The surface we are looking at is made mostly of loops, with a few stretches of helix alongside. It offers a binder nonpolar side chains to rest against, exposed backbone for hydrogen bonds, and several polar groups. It belongs to the CheB-type methylesterase domain of protein-glutamate methylesterase/protein-glutamine glutaminase 1 from Methanospirillum hungatei JF-1.

Here is the target: DSNARNVVLIGSSAGGPPMLDTIVSKLPSDLNAAVIITQHMPKGGFTAALAARLNRISPLQIRETENGDVLKNGTVLVSRAGFHTIISSVLDKGGSQSGKIILTDSPPVHNVKPAVDKTFISAAQVFGNHCVTAILSGMGNDGGEGTEAIKKAGGVTIVCREEDCLVYGMARSALSRNCVDHVLSLQAIPEKIVETIRAM

And here is our starting minibinder, 78 residues long, which meets it with two helices: MKKVKNPEAREYLRKIHNSANKIKDKLGDLASDAYFLLEKFLEPDDPLYKFIREEVFPTQNKIHNKLTELQEMIEERL

The two are predicted to dock like this:
Amino acid sequence: DSNARNVVLIGSSAGGPPMLDTIVSKLPSDLNAAVIITQHMPKGGFTAALAARLNRISPLQIRETENGDVLKNGTVLVSRAGFHTIISSVLDKGGSQSGKIILTDSPPVHNVKPAVDKTFISAAQVFGNHCVTAILSGMGNDGGEGTEAIKKAGGVTIVCREEDCLVYGMARSALSRNCVDHVLSLQAIPEKIVETIRAM
Amino acid sequence: MKKVKNPEAREYLRKIHNSANKIKDKLGDLASDAYFLLEKFLEPDDPLYKFIREEVFPTQNKIHNKLTELQEMIEERL
């Protein structure tokens, strides 16, 4: 329940939900990070339903983002459809920097709201080199700029390999920016996330 | 690779690059809507379900890849 000093950021779209099942079921309950999942979905309760389903299969607590959420170790937040999920800086009582969720109703980015880029870029600004990212299945451009921002901040960047994705646009956009540290099978991603967080 | 110097030519290179990004974003819209249709409303044995998974999604990947190649060639010249 301590404030997170590390953050895991996952972006996905078409084909993403089954891949998210695999990842969250393999993340341990003692993960020393907060996790934010940005899955492109329409408004109408769908991100709440996704969070509930993921929560039933994970040892971690998983729910939608709420405005004002302080990021805590071992929690997973699913970006609420209809808003961008932005990470802003907050200091805890000991003066250590952590992150807080701000939901904004600003215009779509890459035609989507939430946008992976918005969350990743803001996370890079707050958590610096304490970020691990993964881009999964999805078409379009979202995630490329954000992955680049995380890499420039010294974070670790992962994309899922093409063979495991239904569509391969978001991951390609990240790859084309020469900012991806690891291209991994879906099954290897949870272990790499855990190893990386433990080394931070 | 030889940089393009002509200002008007450079402007068209930027316009094409920008158009490719807009097309990629629209491919994302289509893929998201199509995926939602498949997951919520269609059965796997529906011919439309099969067409989307077997023809539309792979074609989107090919288009996205080629637009990426085009953008990289443009970037080398700017």

Every structure and every effect I describe is computed, and none has been confirmed by experiment. Substitutions are always in the binder, and each variant is compared with the best design so far, which I call the parent sequence.

We begin with Asp25Leu/Thr68Asp, under which the predicted interface becomes far weaker. In the parent sequence, Asp25 on the first helix hydrogen-bonds to the target's His110, and Thr68 on the second rests against the target's Arg172. Leucine cannot make that hydrogen bond, which may be the trouble. But the variant has no reliable placement on the target, and we cannot separate the two substitutions.

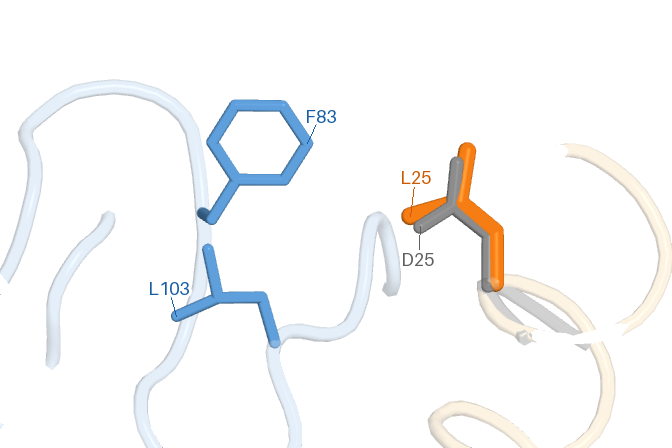
Asp25Leu is shown with target Phe83 and Leu103, the parent binder overlaid on the variant's pose; in close-ups the old side chain is gray, the new one orange and target residues blue. These views use one predicted model apiece and draw its polar contacts as dashes; some don't hold up in repeat predictions, and the text doesn't count them.

Lys26Tyr/Gly28Ser comes back with its predicted affinity down. Both sit on the first helix. Position 26 only grazes the target's Asn111 with either side chain, while the new serine hydrogen-bonds to the backbone of the target's Met139. Other contacts shift, and the binder's Asp25 loses its hydrogen bond to the target's His110. Perhaps adding a side chain where glycine had none nudges the helix, though the tyrosine could also be responsible.

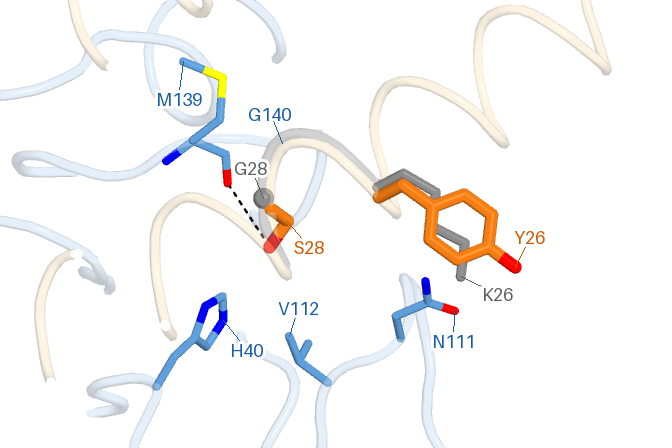
Gly28Ser and Lys26Tyr appear with target His40, Asn111, Val112, Met139 and Gly140.

If we make Leu27Phe/His64Asn, the binder is expected to hold the target far less strongly. Leu27 and His64 reach the target's Met139 from different helices. His64 also lies against the target's Gly140, Gly169 and Arg172, and hydrogen-bonds to the backbone of both glycines. Asparagine may be too short to span that site, or phenylalanine too bulky beside the methionine. With no trustworthy model of this complex, both remain guesses.

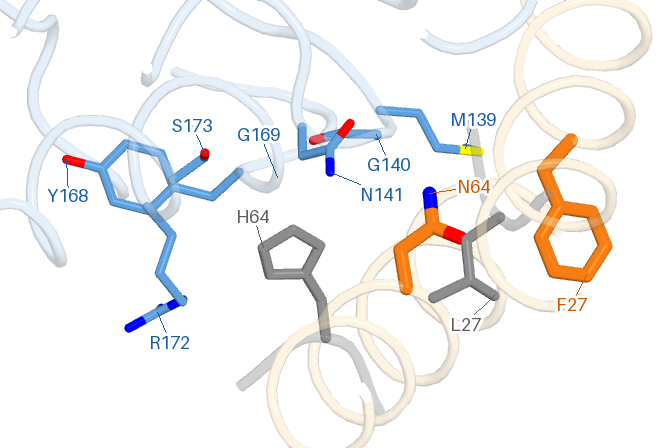
His64Asn and Leu27Phe appear with target residues including Met139, Gly140, Gly169 and Arg172.

The Arg53Tyr variant is predicted to bind far more weakly than the parent sequence. Arg53, on the second helix, hardly reaches the target's Leu166, yet with tyrosine there the binder finds no convincing position. The contacts do not explain a loss this large.

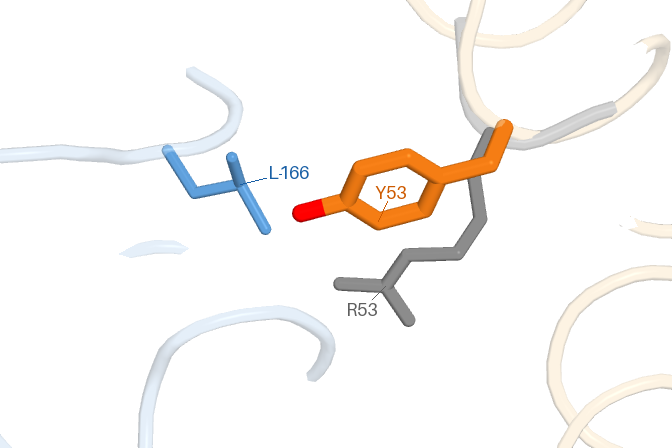
Arg53Tyr is shown with target Leu166, the parent binder overlaid on the variant's pose.

After Tyr35Leu, computed affinity stands about level with the parent sequence, so we keep the tyrosine. From the first helix, its ring covers the target's Ala14, Gly15, Pro17 and Leu166. Leucine retains Ala14 and Leu166, while other contacts come and go across the interface. A smaller nonpolar side chain seems able to do much of this job.

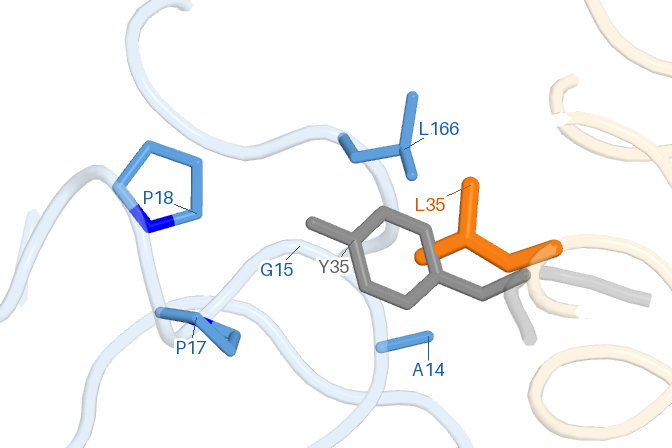
Tyr35Leu is shown with target Ala14, Gly15, Pro17, Pro18 and Leu166.

Under Lys26Leu, the modelled interface becomes stronger, and this variant becomes the parent sequence. Leucine, like lysine, only brushes the target's Asn111, so the contacts offer no explanation. It might steady the first helix or remove an unhelpful charge. Tyrosine removed that charge too, but its effect was entangled with Gly28Ser.

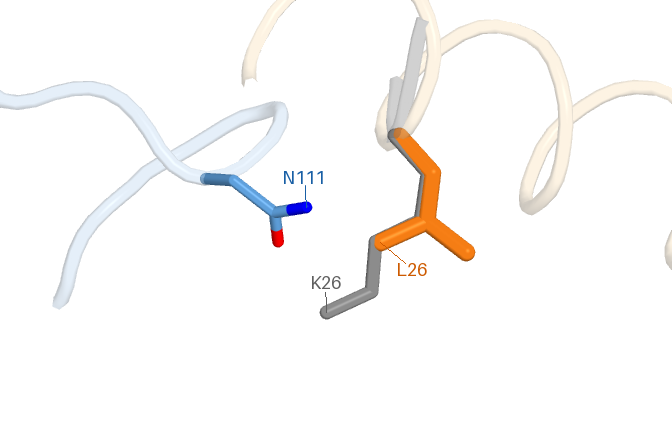
Lys26Leu is shown beside target Asn111.

For Lys40Gln/Asn65Lys, predicted affinity is up, and we carry both forward. On the first helix, Lys40 lay against the target's Phe46, which glutamine scarcely touches. On the second, Lys65 stays against the target's Arg172 but gives up the hydrogen bond that asparagine made. So the contacts do not account for the gain. Taking a charge away from a nonpolar ring may help, but neither substitution is tested alone.

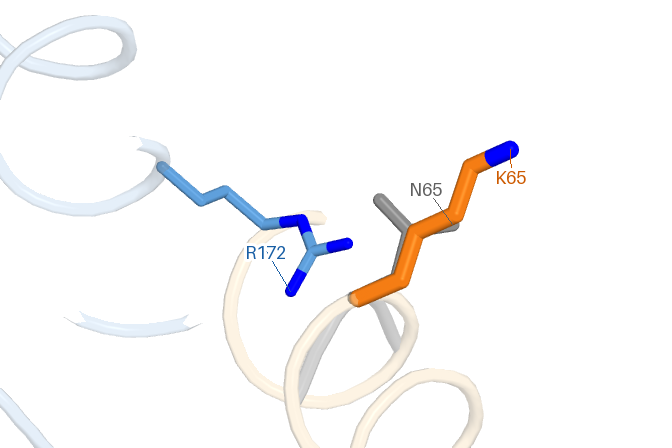
Asn65Lys is shown beside target Arg172.

If we now introduce Asp29Glu, the binder is predicted to bind slightly more strongly, and the glutamate joins the parent sequence. Both acids reach from the first helix to touch and hydrogen-bond to the target's Asn111. Elsewhere, the binder's Gln40 settles against the target's Phe46, and the binder's Ser32 loses its hydrogen bond to the target's Ser13. The extra methylene may let the helix sit a little more comfortably while preserving the link to Asn111.

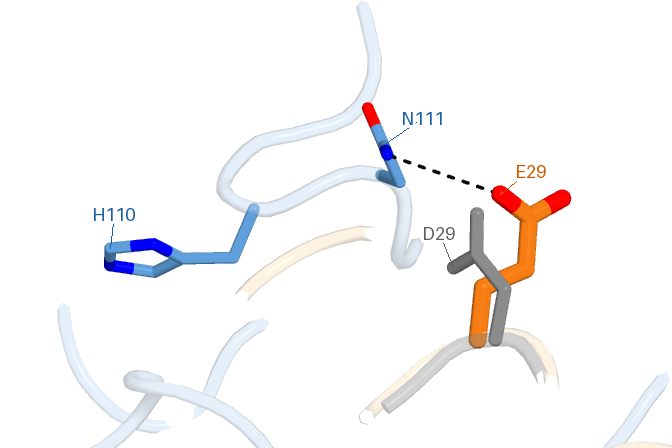
Asp29Glu appears with target His110 and Asn111.

The Lys24Ser variant is expected to bind on par with the parent sequence, and is not kept. Lys24, on the first helix, leans on the target's Asn141, which the short serine barely reaches. Meanwhile the binder's His64 trades its hydrogen bond to the target's Gly169 for one to Asn141. Either the lysine contributes little or the rearrangement makes up for it.

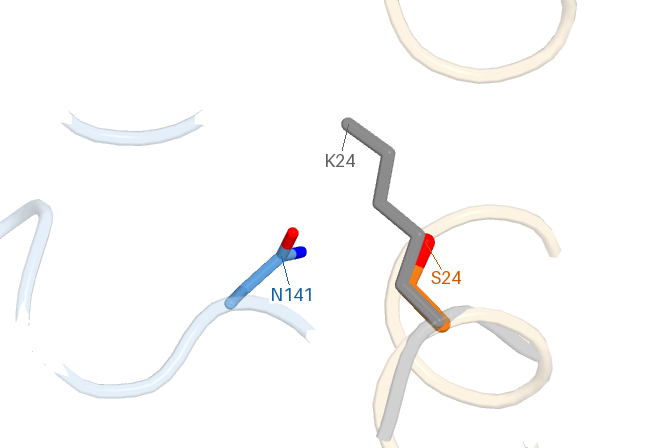
Lys24Ser is shown beside target Asn141.

Modelled affinity after His64Gln is roughly level with the parent sequence, and histidine stays. Glutamine preserves the hydrogen bonds to the backbone of the target's Gly140 and Gly169 and still touches Met139, although it lets go of the target's Arg172. Glutamine can place polar groups at about the same reach as histidine, which suggests that reaching the backbone matters more here than having a ring.

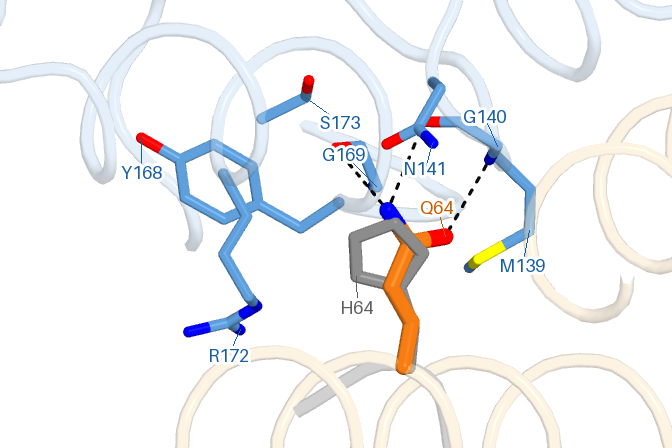
His64Gln appears with target residues including Met139, Gly140, Gly169 and Arg172.

With Phe41Tyr/Asn61Asp, the computed interface becomes weaker. The binder's Phe41, on the first helix, had no consistent contact, and tyrosine only skims the target's Phe46. On the second helix, Asn61 touched the target's Val167 and hydrogen-bonded to the backbone of its Tyr168. Aspartate keeps that bond and gains a salt bridge to the target's Arg172, but it leaves Val167 and sits close to the target's Glu162. Repulsion between the acids may outweigh the salt bridge, though we cannot rule out the tyrosine.

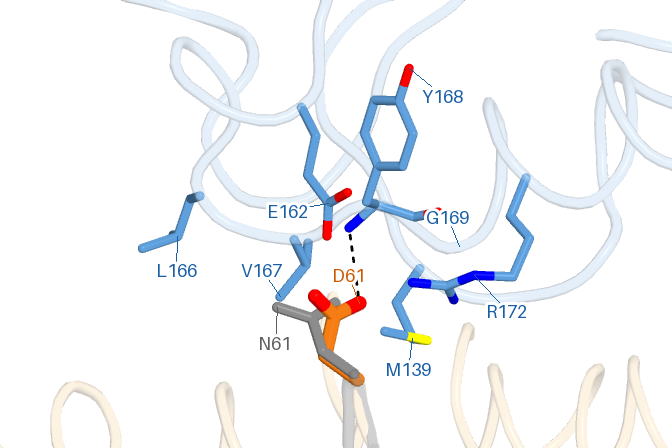
Asn61Asp appears with target residues including Glu162, Val167, Tyr168 and Arg172.

Phe36Met/Gln60Trp leaves predicted affinity essentially flat, and the parent sequence stands. On the first helix, methionine covers the target's Pro42 and Phe46 as phenylalanine did, a reasonable match for a nonpolar patch. On the second, tryptophan makes less contact with the target's Met139 than glutamine did, despite its size. Neighbouring contacts rearrange, so the substitutions may each be neutral or may offset one another.

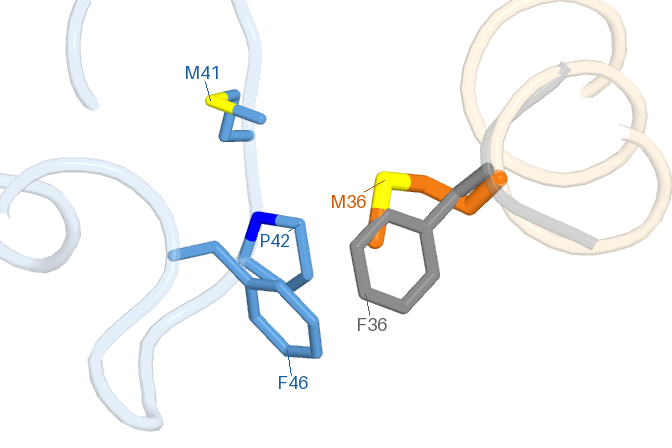
Phe36Met is shown with target Met41, Pro42 and Phe46.

If the binder carries Glu29Met/Gln60Leu, it is expected to bind slightly less strongly. Methionine still touches the target's Asn111 but loses the hydrogen bond, and leucine largely withdraws from the target's Met139. The binder's Gln40 also slips off the target's Phe46. These greasier side chains bring no new packing, and either could account for the small cost.

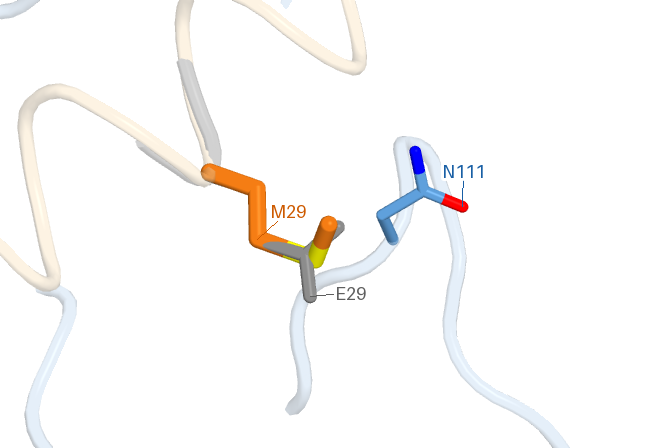
Glu29Met is shown beside target Asn111.

The Tyr35Glu variant shows weaker predicted binding than the parent sequence. Glutamate keeps the target's Ala14 and adds a hydrogen bond to the backbone of its Gly15, but abandons its Pro17 and Leu166, and packing loosens elsewhere. Recall that leucine, which held on to Leu166, was tolerated. I infer that this patch prefers nonpolar cover, and that a hydrogen bond does not repay the cost of bringing in a charge.

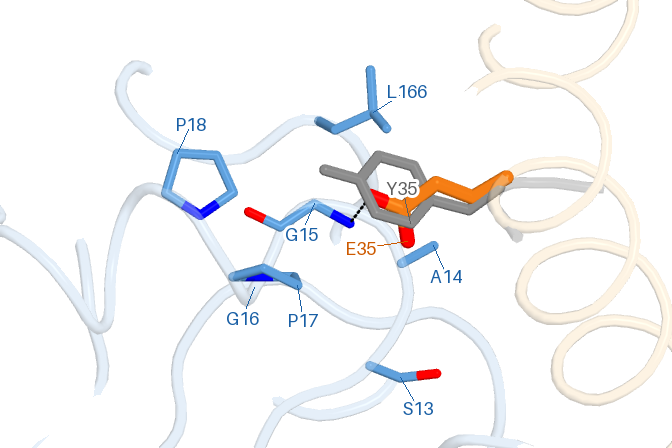
Tyr35Glu appears with target residues including Ala14, Gly15, Pro17 and Leu166.

After Phe36Trp, computed affinity stands about where it was, and we retain phenylalanine. The larger ring keeps the target's Pro42 and Phe46 and extends to its Met41, while the binder's Gln40 loses its hold on Phe46. Taken with the methionine variant, this suggests a patch that accepts several hydrophobic shapes without rewarding extra size.

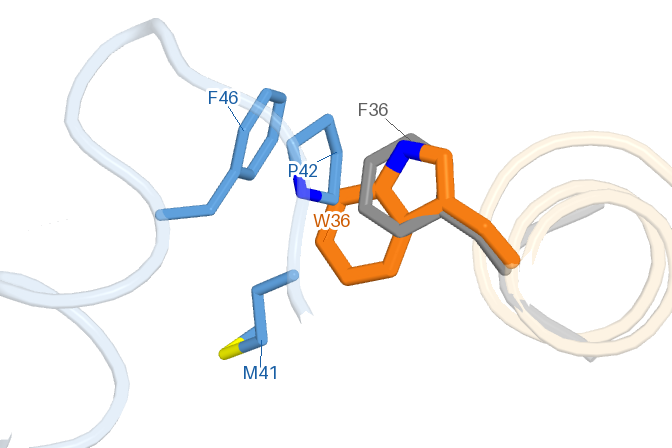
Phe36Trp is shown with target Met41, Pro42 and Phe46.

Under Lys65Asp, the predicted interface becomes neither appreciably stronger nor weaker, so lysine remains. Aspartate forms a salt bridge with the target's Arg172, as you might anticipate from the charges. However, the binder's His64 loses its contact with that arginine and hydrogen-bonds to the target's Ser173. The arginine may simply be exchanging partners for no net benefit.

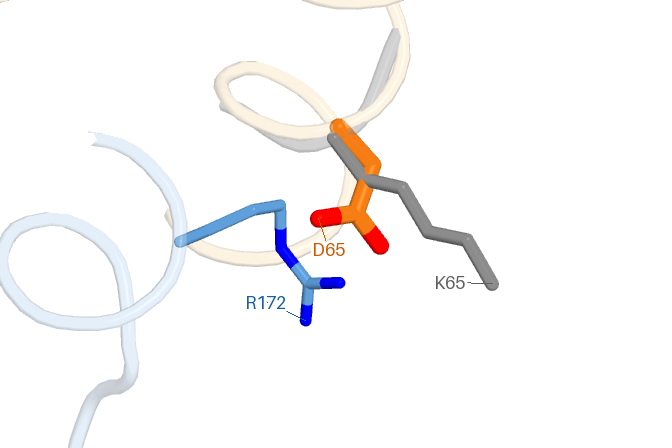
Lys65Asp is shown beside target Arg172.

Glu29Tyr/His64Trp sends predicted affinity sharply down. Tyrosine loses the hydrogen bond to the target's Asn111 and hardly touches it. Tryptophan spreads over the histidine's site, but without the hydrogen bonds to the backbone of the target's Gly140 and Gly169. The binder's Asn21 and Asp25 also lose their bonds to the target's Asn141 and His110, respectively. Because the variant with methionine at 29 suffered only slightly, I suspect the tryptophan, although this pair cannot prove it.

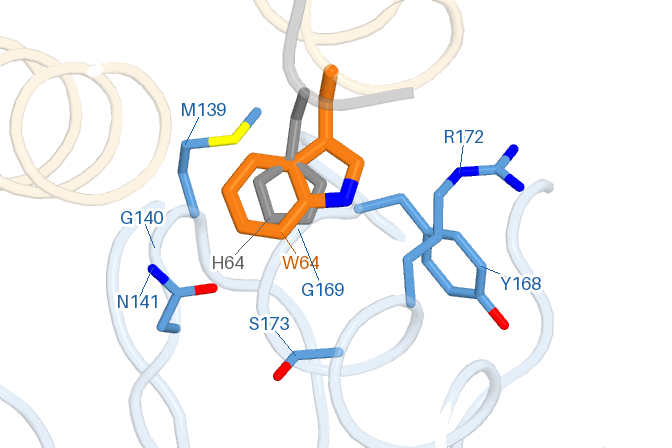
His64Trp appears with target residues including Met139, Gly140, Asn141, Gly169 and Arg172.

If we make Tyr35Leu/Phe57Val, the binder is modelled as binding less strongly. Leucine again touches the target's Ala14 and Leu166. Phe57, on the second helix, covered the target's Leu166 and Val167, whereas valine reaches only Leu166. The binder's Glu29 also comes away from the target's Asn111. Tyr35Leu alone was neutral in an earlier parent sequence, so the likely cause is the valine, or shrinking both side chains around the same target leucine.

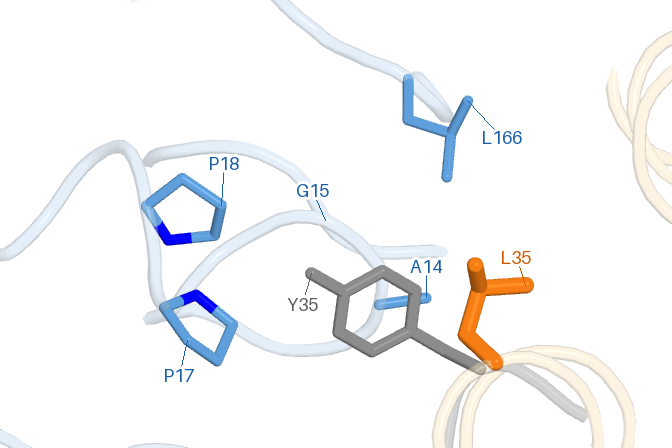
Tyr35Leu appears in this variant with target Ala14, Gly15, Pro17, Pro18 and Leu166.

The best design overall therefore carries Lys26Leu/Asp29Glu/Lys40Gln/Asn65Lys. Its predicted binding is far better than that of the starting design, and its interface is modelled with confidence.

Here is its sequence: MKKVKNPEAREYLRKIHNSANKIKDLLGELASDAYFLLEQFLEPDDPLYKFIREEVFPTQNKIHKKLTELQEMIEERL

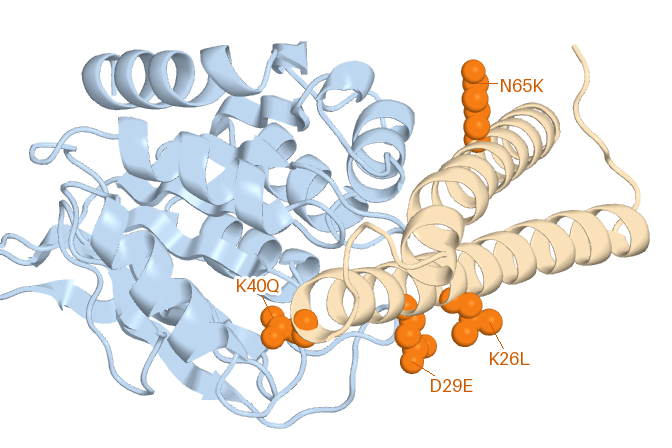
The whole final complex is shown with the target pale blue, the binder pale orange, and side chains that differ from the start as orange spheres.

So what does this target want from a binder? The predictions favor a polar side chain at binder position 64, histidine or glutamine, that reaches the backbone of the target's Gly140 and Gly169, with the binder's Leu27, Ala31 and Gln60 around the target's Met139. They favor hydrophobic cover from positions 35 and 57 over the target's Leu166 and its surroundings, and from position 36 over its Pro42 and Phe46. They also favor hydrogen-bonding partners: aspartate at 25 for the target's His110, glutamate at 29 for its Asn111, and neutral asparagine at 61 for the backbone of its Tyr168. Leucine at 26, and glutamine at 40 together with lysine at 65, are preferred for reasons the contacts leave open.

The predictions argue against an acid at 35 and tyrosine at 53. More tentatively, since these substitutions came in pairs, they disfavor asparagine or tryptophan at 64, an acid at 61, replacing the glycine at 28, and shrinking 35 and 57 together. On this surface, an added salt bridge or a larger ring is no assurance of better predicted binding, so weigh each new contact against the ones it displaces.